# Minibinder substitutions against an SbsA Ig-like domain

The target is an SbsA Ig-like domain-containing protein from Oscillospiraceae.

Target sequence: MMLLITMAFVIPANAASTRAISVEPDINFDGTRATCSVLIFGDRTTDEIVATMELRQGGRLIDDWSASGYGILKISETATVARNTTYTLEIDYSINGVSKTPVSISRTNR

Starting binder: QRRRLGPPTEADNEAYERALSRARAGESPEERRRELRRAYPILRRIFEKQGVEFDPSYAERLV

Structure prediction before any mutation:
């Protein structure tokens, strides 16, 4: 059947959005306290957003946090950190069940 | 106040989309901000339904 491949790759034009408008991570240091946050805006208020926020020192996991919401998601949590040390905050998230490319930032606590 | 968070209603989604469409249609940054401020009550309701304290700066990123 000459049409098998073309039928397999048709994507409905009105499929639910899987795109975030923005993903905005932040690490704010105050002494030995870090406030780790992410703000995620979905394209529609009905978009289900699921995210995990992970704080790492090199390859070592310091802490992680998960949450879900619709249309907008904010995670804001604190962790104990060392001075003169670089940390990476990585955001793994999905929109309507579709995993997205992780977003990360790195900052150094002086 | 404790609340169980649920998905927004279709009416809320429609109001949100209309408000953002009006704000995005502005021809100048000042016009867009003015229309966005008119939408703050709807945006606040939607954000707070998801446990997110509304901040005007969040709304500005949508336009």
């Amino acid at each position: 059947m000459m049409l098998l491949i073309t039928m397999a790759f048709v994507i409905p034009a009105n499929a639910a959005s899987t795109r975030a408008i923005s993903v905005e991570p932040d690490i704010n240091f105050d002494g030995t306290r870090a406030t780790c946050s992410v703000l995620i805006f979905g394209d529609r208020t009905t978009d289900e957003i699921v995210a995990t926020m992970e704080l790492r020192q090199g390859g070592r996991l310091i802490d992680d946090w998960s949450a879900s919401g619709y249309g907008i998601l904010k995670i804001s949590e604190t962790a104990t950190v060392a001075r003169n040390t670089t940390y990476t905050l990585e955001i793994d998230y999905s929109i309507n069940g579709v995993s997205k490319t992780p977003v990360s930032i790195s900052r150094t606590n002086r | 106040q404790r609340r169980r968070l649920g998905p927004p209603t279709e009416a809320d989604n429609e109001a949100y989309e209309r408000a953002l469409s009006r704000a995005r249609a502005g021809e100048s940054p000042e016009e867009r901000r003015r229309e966005l401020r008119r939408a703050y009550p709807i945006l606040r309701r939607i954000f707070e339904k998801q446990g997110v304290e509304f901040d005007p700066s969040y709304a500005e990123r949508l336009v």

Every structure here, and every gain, loss or lack of change in binding, was computed rather than measured.

## 1. P8→L

The binder substitution P8→L was predicted to weaken binding. This loop proline had rested against target T45 and Y70, and the mutant could not be placed reliably. Proline's rigidity may have shaped the loop for those contacts. The starting sequence remained the working design.

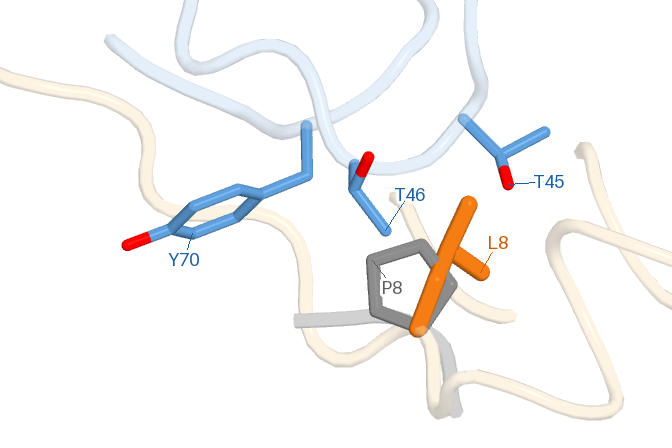
P8→L overlaid on the earlier pose near target T45, T46 and Y70, with the old side chain gray, the new one orange and target residues blue. In every panel, a dashed line is a polar contact in that particular model; some don't hold up in repeat predictions, and the text doesn't count them.

## 2. Y16→Q and F47→L

Combining Y16→Q with F47→L gave a poorer predicted binder. Binder Y16 in helix 1 had lain against target T45, and F47 in helix 2 against target F41 and I72. No dependable pose emerged, perhaps because two broad aromatic surfaces were lost.

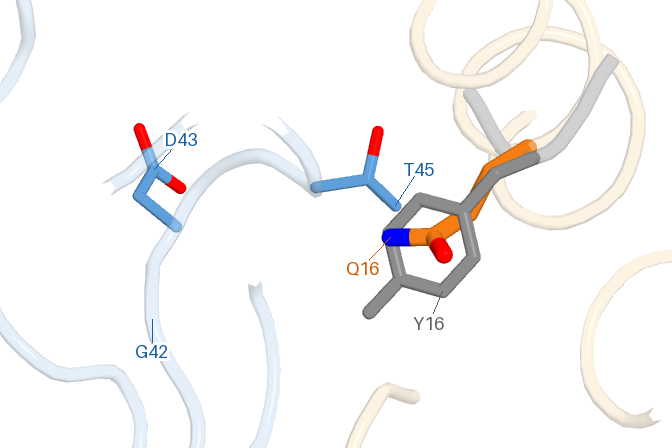
Y16→Q beside target G42, D43 and T45.

## 3. P7→L and R24→W

P7→L with R24→W was predicted to weaken binding. The binder's loop residue P7 had touched target Y70, while R24 in helix 1 only grazed target I21. The mutant's placement was uncertain, and neither substitution could be singled out.

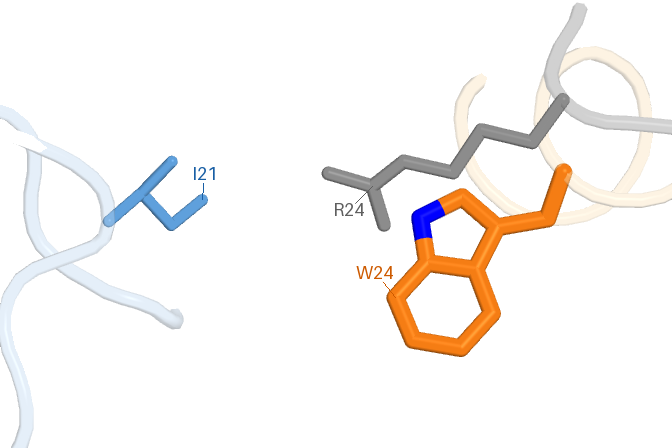
R24→W overlaid on the earlier pose near target I21.

## 4. Y58→R and L62→Y

Predicted binding fell with Y58→R and L62→Y. In binder helix 3, Y58 had covered target L39 and F41 and hydrogen-bonded to K74, while L62 met target I21 and F41. No clear pose formed. Arginine may have suited neither the greasy patch nor the positive lysine, and tyrosine may have been too bulky.

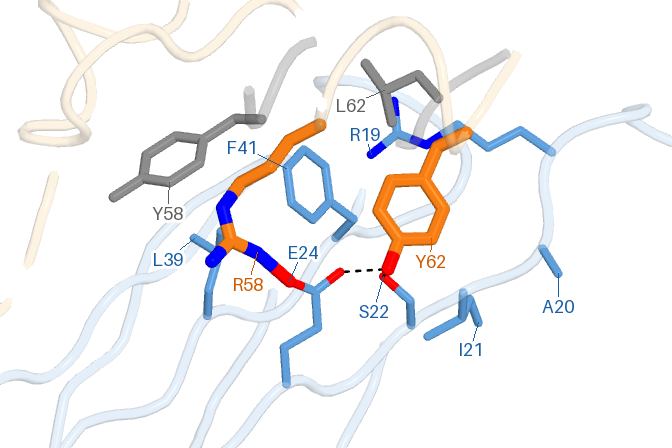
Y58→R and L62→Y with target residues including I21, L39 and F41.

## 5. I46→H and Q50→L

The mutant carrying I46→H and Q50→L was a poorer predicted binder. In binder helix 2, I46 had contacted target T45, and Q50 had lain across target Y70 and I72, hydrogen-bonding to the Y70 backbone. Leucine's side chain cannot make that bond, one possible reason the pose was unresolved.

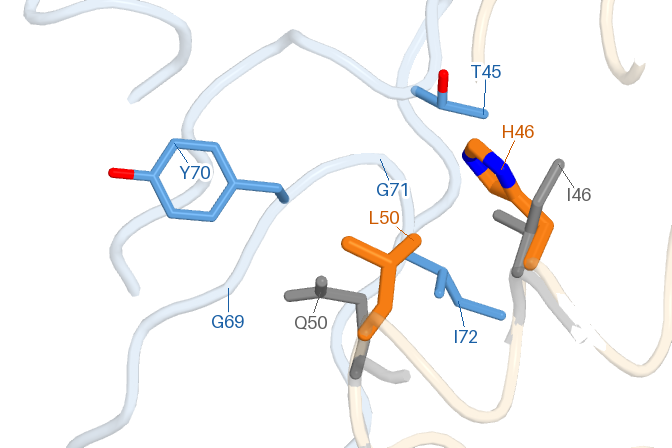
I46→H and Q50→L overlaid on the earlier pose near target T45, Y70 and I72.

## 6. N13→L and I46→E

Together, N13→L and I46→E were predicted to weaken binding. Binder N13 in helix 1 had hydrogen-bonded to target T45, including its backbone, and touched T46. The mutant lacked a trustworthy pose. Losing the amide, or putting a charge where isoleucine had met T45, could have been responsible.

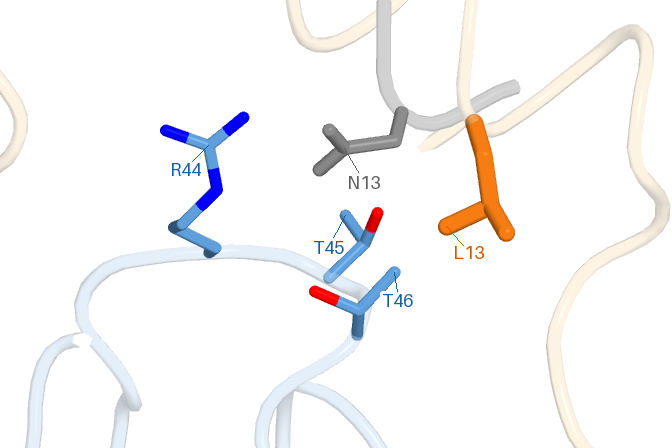
N13→L beside target R44, T45 and T46.

## 7. R24→I and Q50→R

R24→I plus Q50→R also made a poorer predicted binder, with no reliable placement. Binder R24 had contributed little contact, so suspicion fell on Q50, although it was not changed alone. Arginine can donate hydrogen bonds but may have been too long to fit against target Y70 and I72.

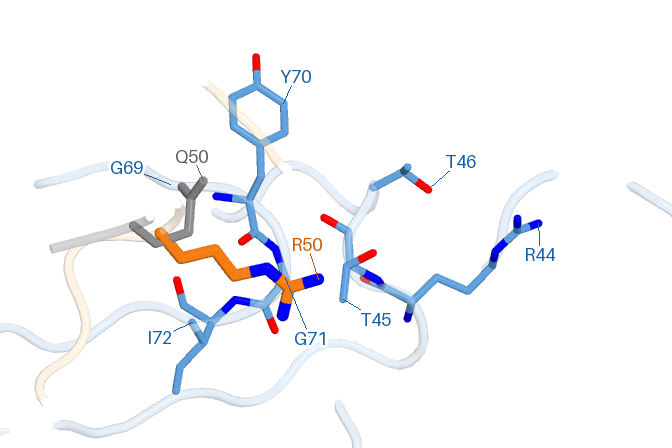
Q50→R overlaid on the earlier pose near target G69, Y70 and I72.

## 8. E17→L

E17→L left predicted binding about the same. Binder helix 1 lost its salt bridge to target R44, the leucine merely brushed target D43, and binder R61 gained contact with target F41. The glutamate's bridge apparently added little, or its loss was offset. The working design was unchanged.

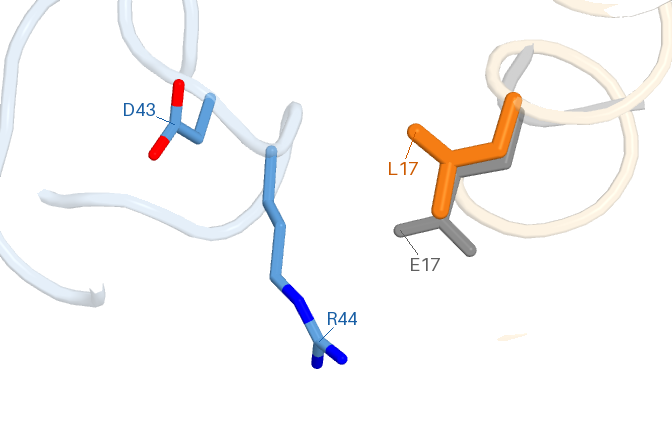
E17→L beside target D43 and R44.

## 9. P7→R and F47→Y

P7→R with F47→Y was predicted to strengthen binding greatly, and became the working design. Both binder positions kept their partners, R7 against target Y70 and Y47 against target F41 and I72, but the pose shifted. Binder R61 reached target F41, L62 lost its packing there, and Y58 lost its hydrogen bond to target K74. These contacts did not explain so large a gain or show which substitution supplied it.

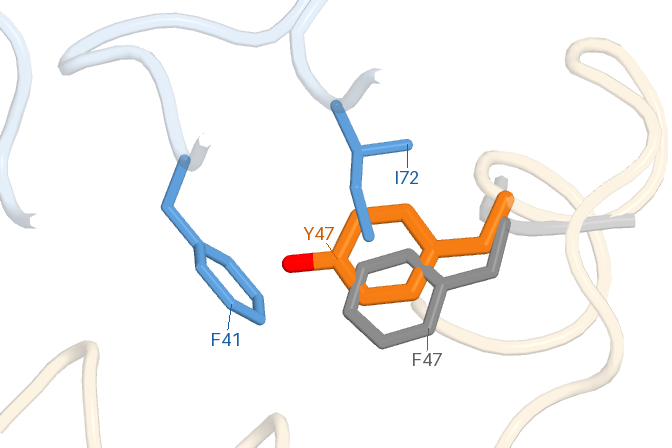
F47→Y beside target F41 and I72.

## 10. R61→W

R61→W produced a much poorer predicted binder. This arginine in binder helix 3 had formed a salt bridge with target E24 and lain against E24 and F41. The mutant had no dependable pose. Tryptophan offers nonpolar surface but no charge, suggesting that the site favored a flexible, positive side chain.

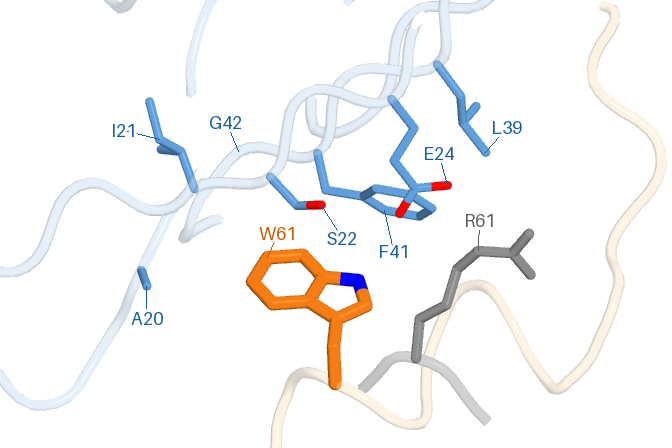
R61→W with target residues including E24, L39 and F41.

## 11. Y47→F

Reverting Y47→F was predicted to weaken binding. Phenylalanine still met target F41 and I72, while binder Y58 regained its bond to target K74 and L62 its contact with F41. Those recovered contacts were evidently not enough. The tyrosine hydroxyl mattered, possibly through the pose, since no hydrogen bond from it to the target appeared.

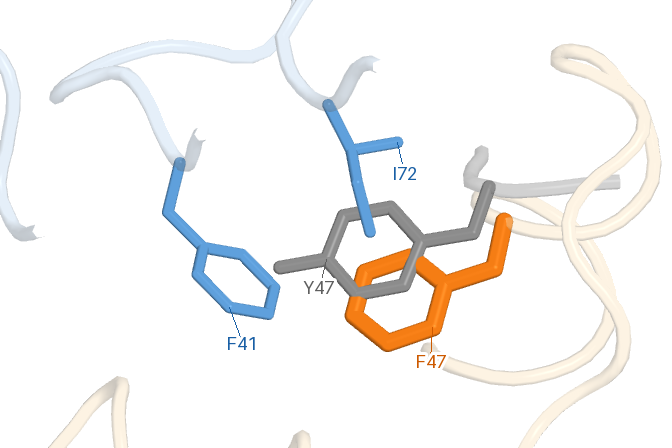
Y47→F beside target F41 and I72.

## 12. L5→F and D55→S

L5→F with D55→S gave a better predicted binder, and both substitutions entered the working design. Binder L5 had made no steady target contact, whereas F5 formed a backbone-to-backbone hydrogen bond with target S68, and binder R3 gained one with S66. This suggested that the binder's first strand was pairing with the target's strand.

Binder loop position 55 made no lasting contact before or after. Binder P8 lost its contact with target T45, and Y47 its contact with F41.

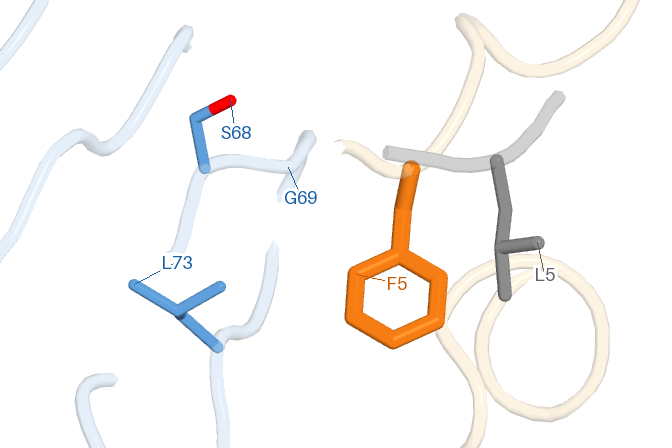
L5→F beside target S68, G69 and L73.

## 13. E17→D

E17→D was predicted to strengthen binding and was carried forward. By this stage binder E17 only skimmed target R44, and aspartate restored the salt bridge. With the charge unchanged, the shorter side chain probably placed its carboxylate better. Geometry seemed to matter here, since replacing glutamate with leucine had earlier cost nothing evident.

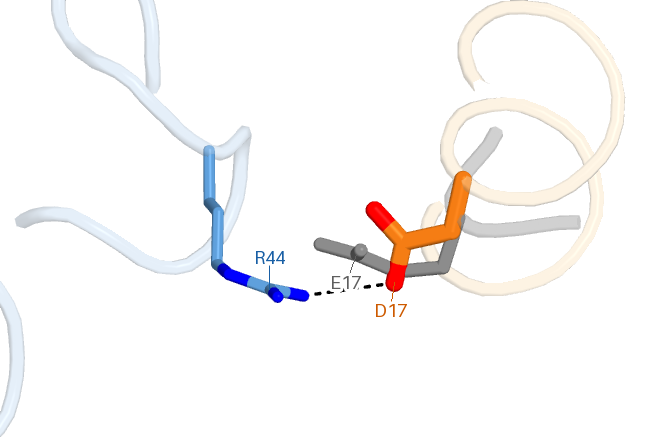
E17→D beside target R44.

## 14. F5→L

Restoring leucine with F5→L made a far poorer predicted binder. Binder position 5 lost its backbone bond to target S68, Q1 lost its bond to S66, and R3 lost its bonds to both. Binder P8 regained target T45. Because S55 was retained, this isolated the value of F5, whose ring may have steadied the strand in a position to pair.

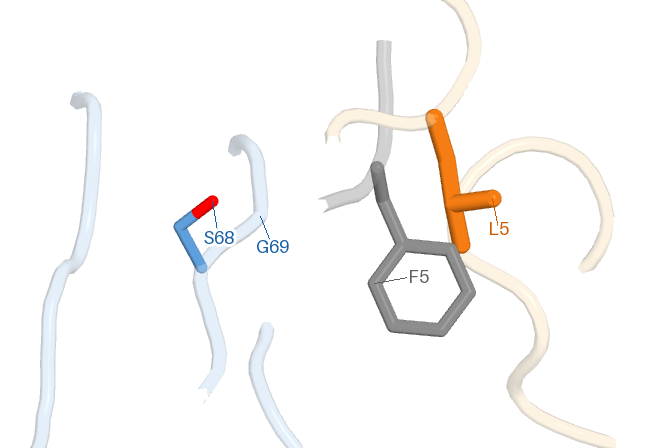
F5→L beside target S68 and G69.

## 15. R24→N and Y47→D

Predicted binding dropped sharply with R24→N and Y47→D, and the pose became uncertain. Binder R24 had been marginal at target I21, while Y47 had rested on target I72. A small, charged aspartate at that nonpolar contact was the likelier cause, though the pairing left this unproven.

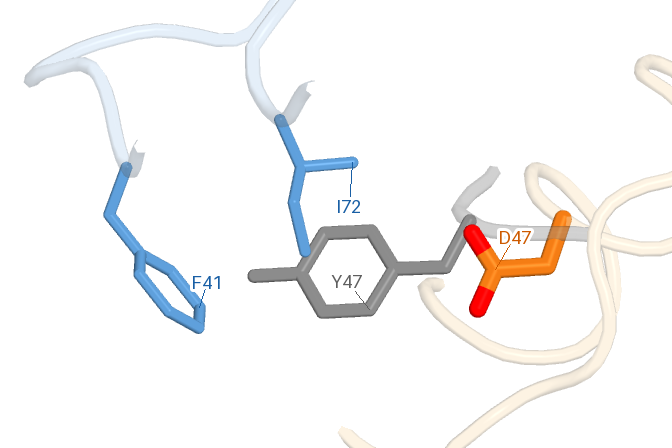
Y47→D overlaid on the earlier pose near target F41 and I72.

## 16. R3→Y

R3→Y was predicted to weaken binding substantially. Binder R3 had made backbone bonds to target S66 and S68, whereas tyrosine only brushed S68. The backbone bonds from binder Q1 and F5 disappeared too, and target I72 exchanged its contact with binder Q50 for one with Y58. As at position 5, the side chain seemed to govern whether the backbone could pair.

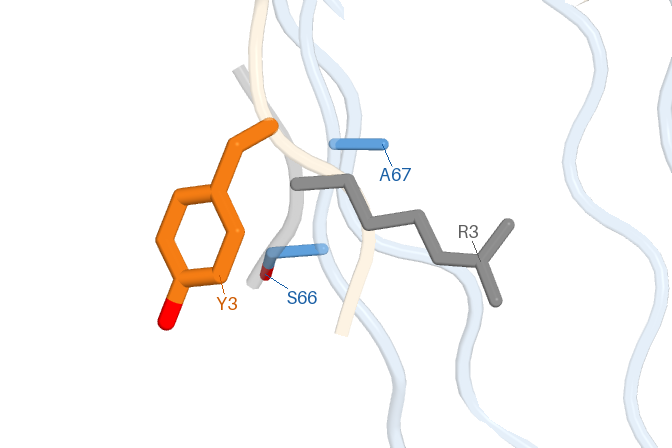
R3→Y beside target S66 and A67.

## 17. R7→H

With R7→H, the mutant was a much poorer predicted binder. Histidine kept the binder loop's contact with target Y70 and even added a hydrogen bond to it, so the contacts did not account for the loss. Arginine's reach or positive charge beside the aromatic ring may have been worth more.

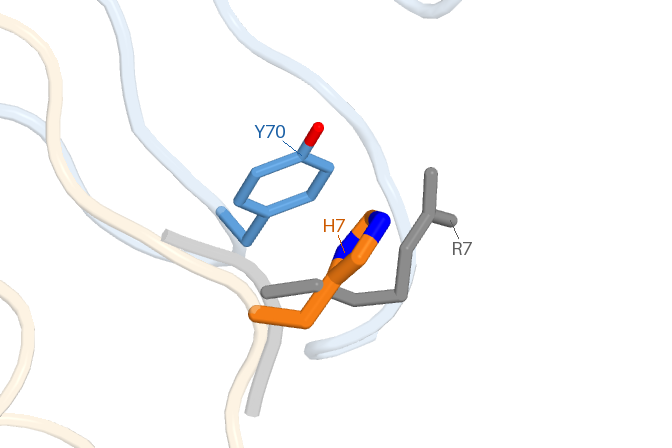
R7→H beside target Y70.

## 18. P8→Y and L62→Q

P8→Y and L62→Q together were predicted to weaken binding severely, leaving no credible pose. Binder P8 had lain against target Y70, while L62 only lightly touched target I21, F41 and G42. The result echoed P8→L and fitted a need for proline, although a cost from glutamine could not be excluded.

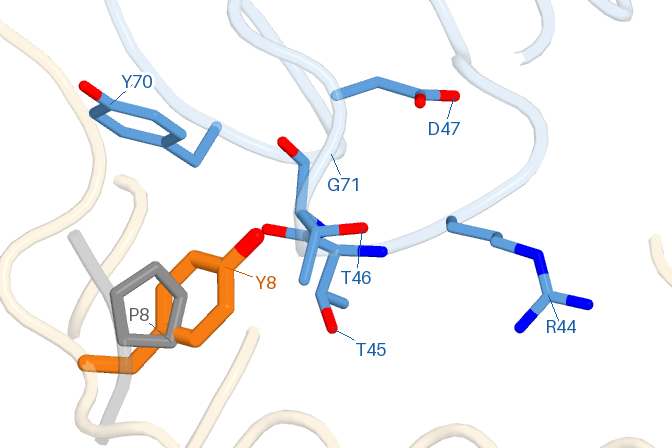
P8→Y overlaid on the earlier pose near target R44, T45, T46 and Y70.

## 19. D17→N and Y47→F

D17→N combined with Y47→F gave a far poorer predicted binder. Neutral asparagine lost the salt bridge and scarcely reached target R44, while F47 still met target I72. Binder F5 gained contact with target G69, and Y58 recovered its bond to K74. Both substitutions plausibly contributed, given the earlier single changes at these positions.

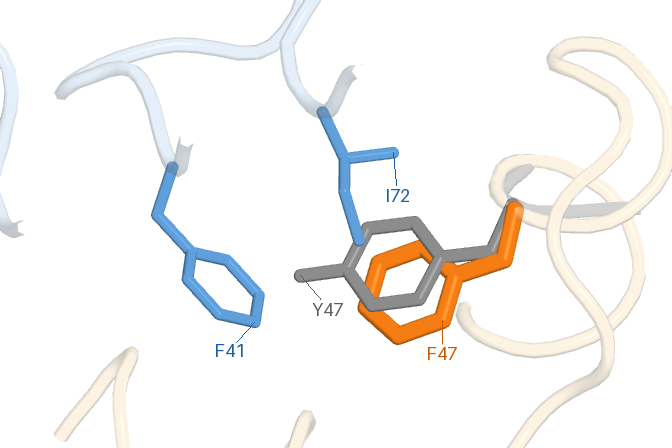
Y47→F beside target F41 and I72.

## The final design

The best design was mutant 13, a far better predicted binder than the start, with a confidently modelled interface. It carried L5→F, P7→R, E17→D, F47→Y and D55→S.

Final binder: QRRRFGRPTEADNEAYDRALSRARAGESPEERRRELRRAYPILRRIYEKQGVEFSPSYAERLV

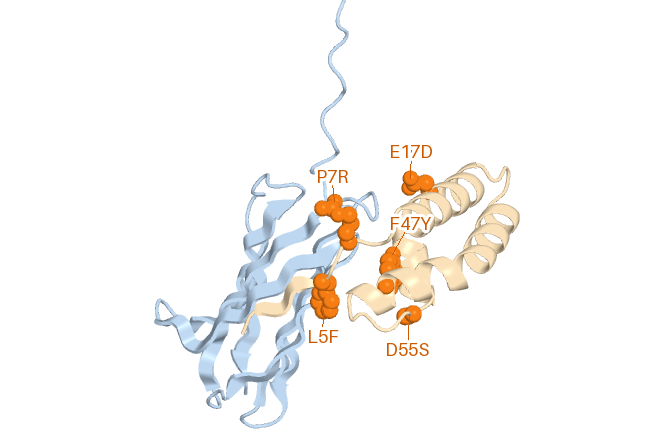
The final complex, with the target pale blue, the binder pale orange and side chains that differ from the start as orange spheres.

## What the target wants

The predictions favored backbone pairing between binder Q1, R3 and F5 and target S66 and S68. That pairing disappeared with tyrosine at binder position 3 or leucine at 5. Beside target Y70, they favored arginine over histidine at binder position 7, and a rigid proline at 8.

Charge was favored at two sites: a short acid at binder position 17 for target R44, and arginine at 61 for target E24 and F41. Against target I72, binder position 47 did best as tyrosine, even though phenylalanine preserved more contacts elsewhere.

The remaining anchors were changed only in pairs, so the case for keeping them was less direct. Binder amides N13 and Q50 hydrogen-bonded to target T45 and the Y70 backbone. Binder Y16 and I46 supplied nonpolar surface for target T45, as Y58 did for L39 and F41, while the untested V52 met target I72.

The predictions argued against trading these polar anchors for hydrophobic bulk, putting charges at binder positions 46, 47 or 58, or judging a substitution only by the contacts it added.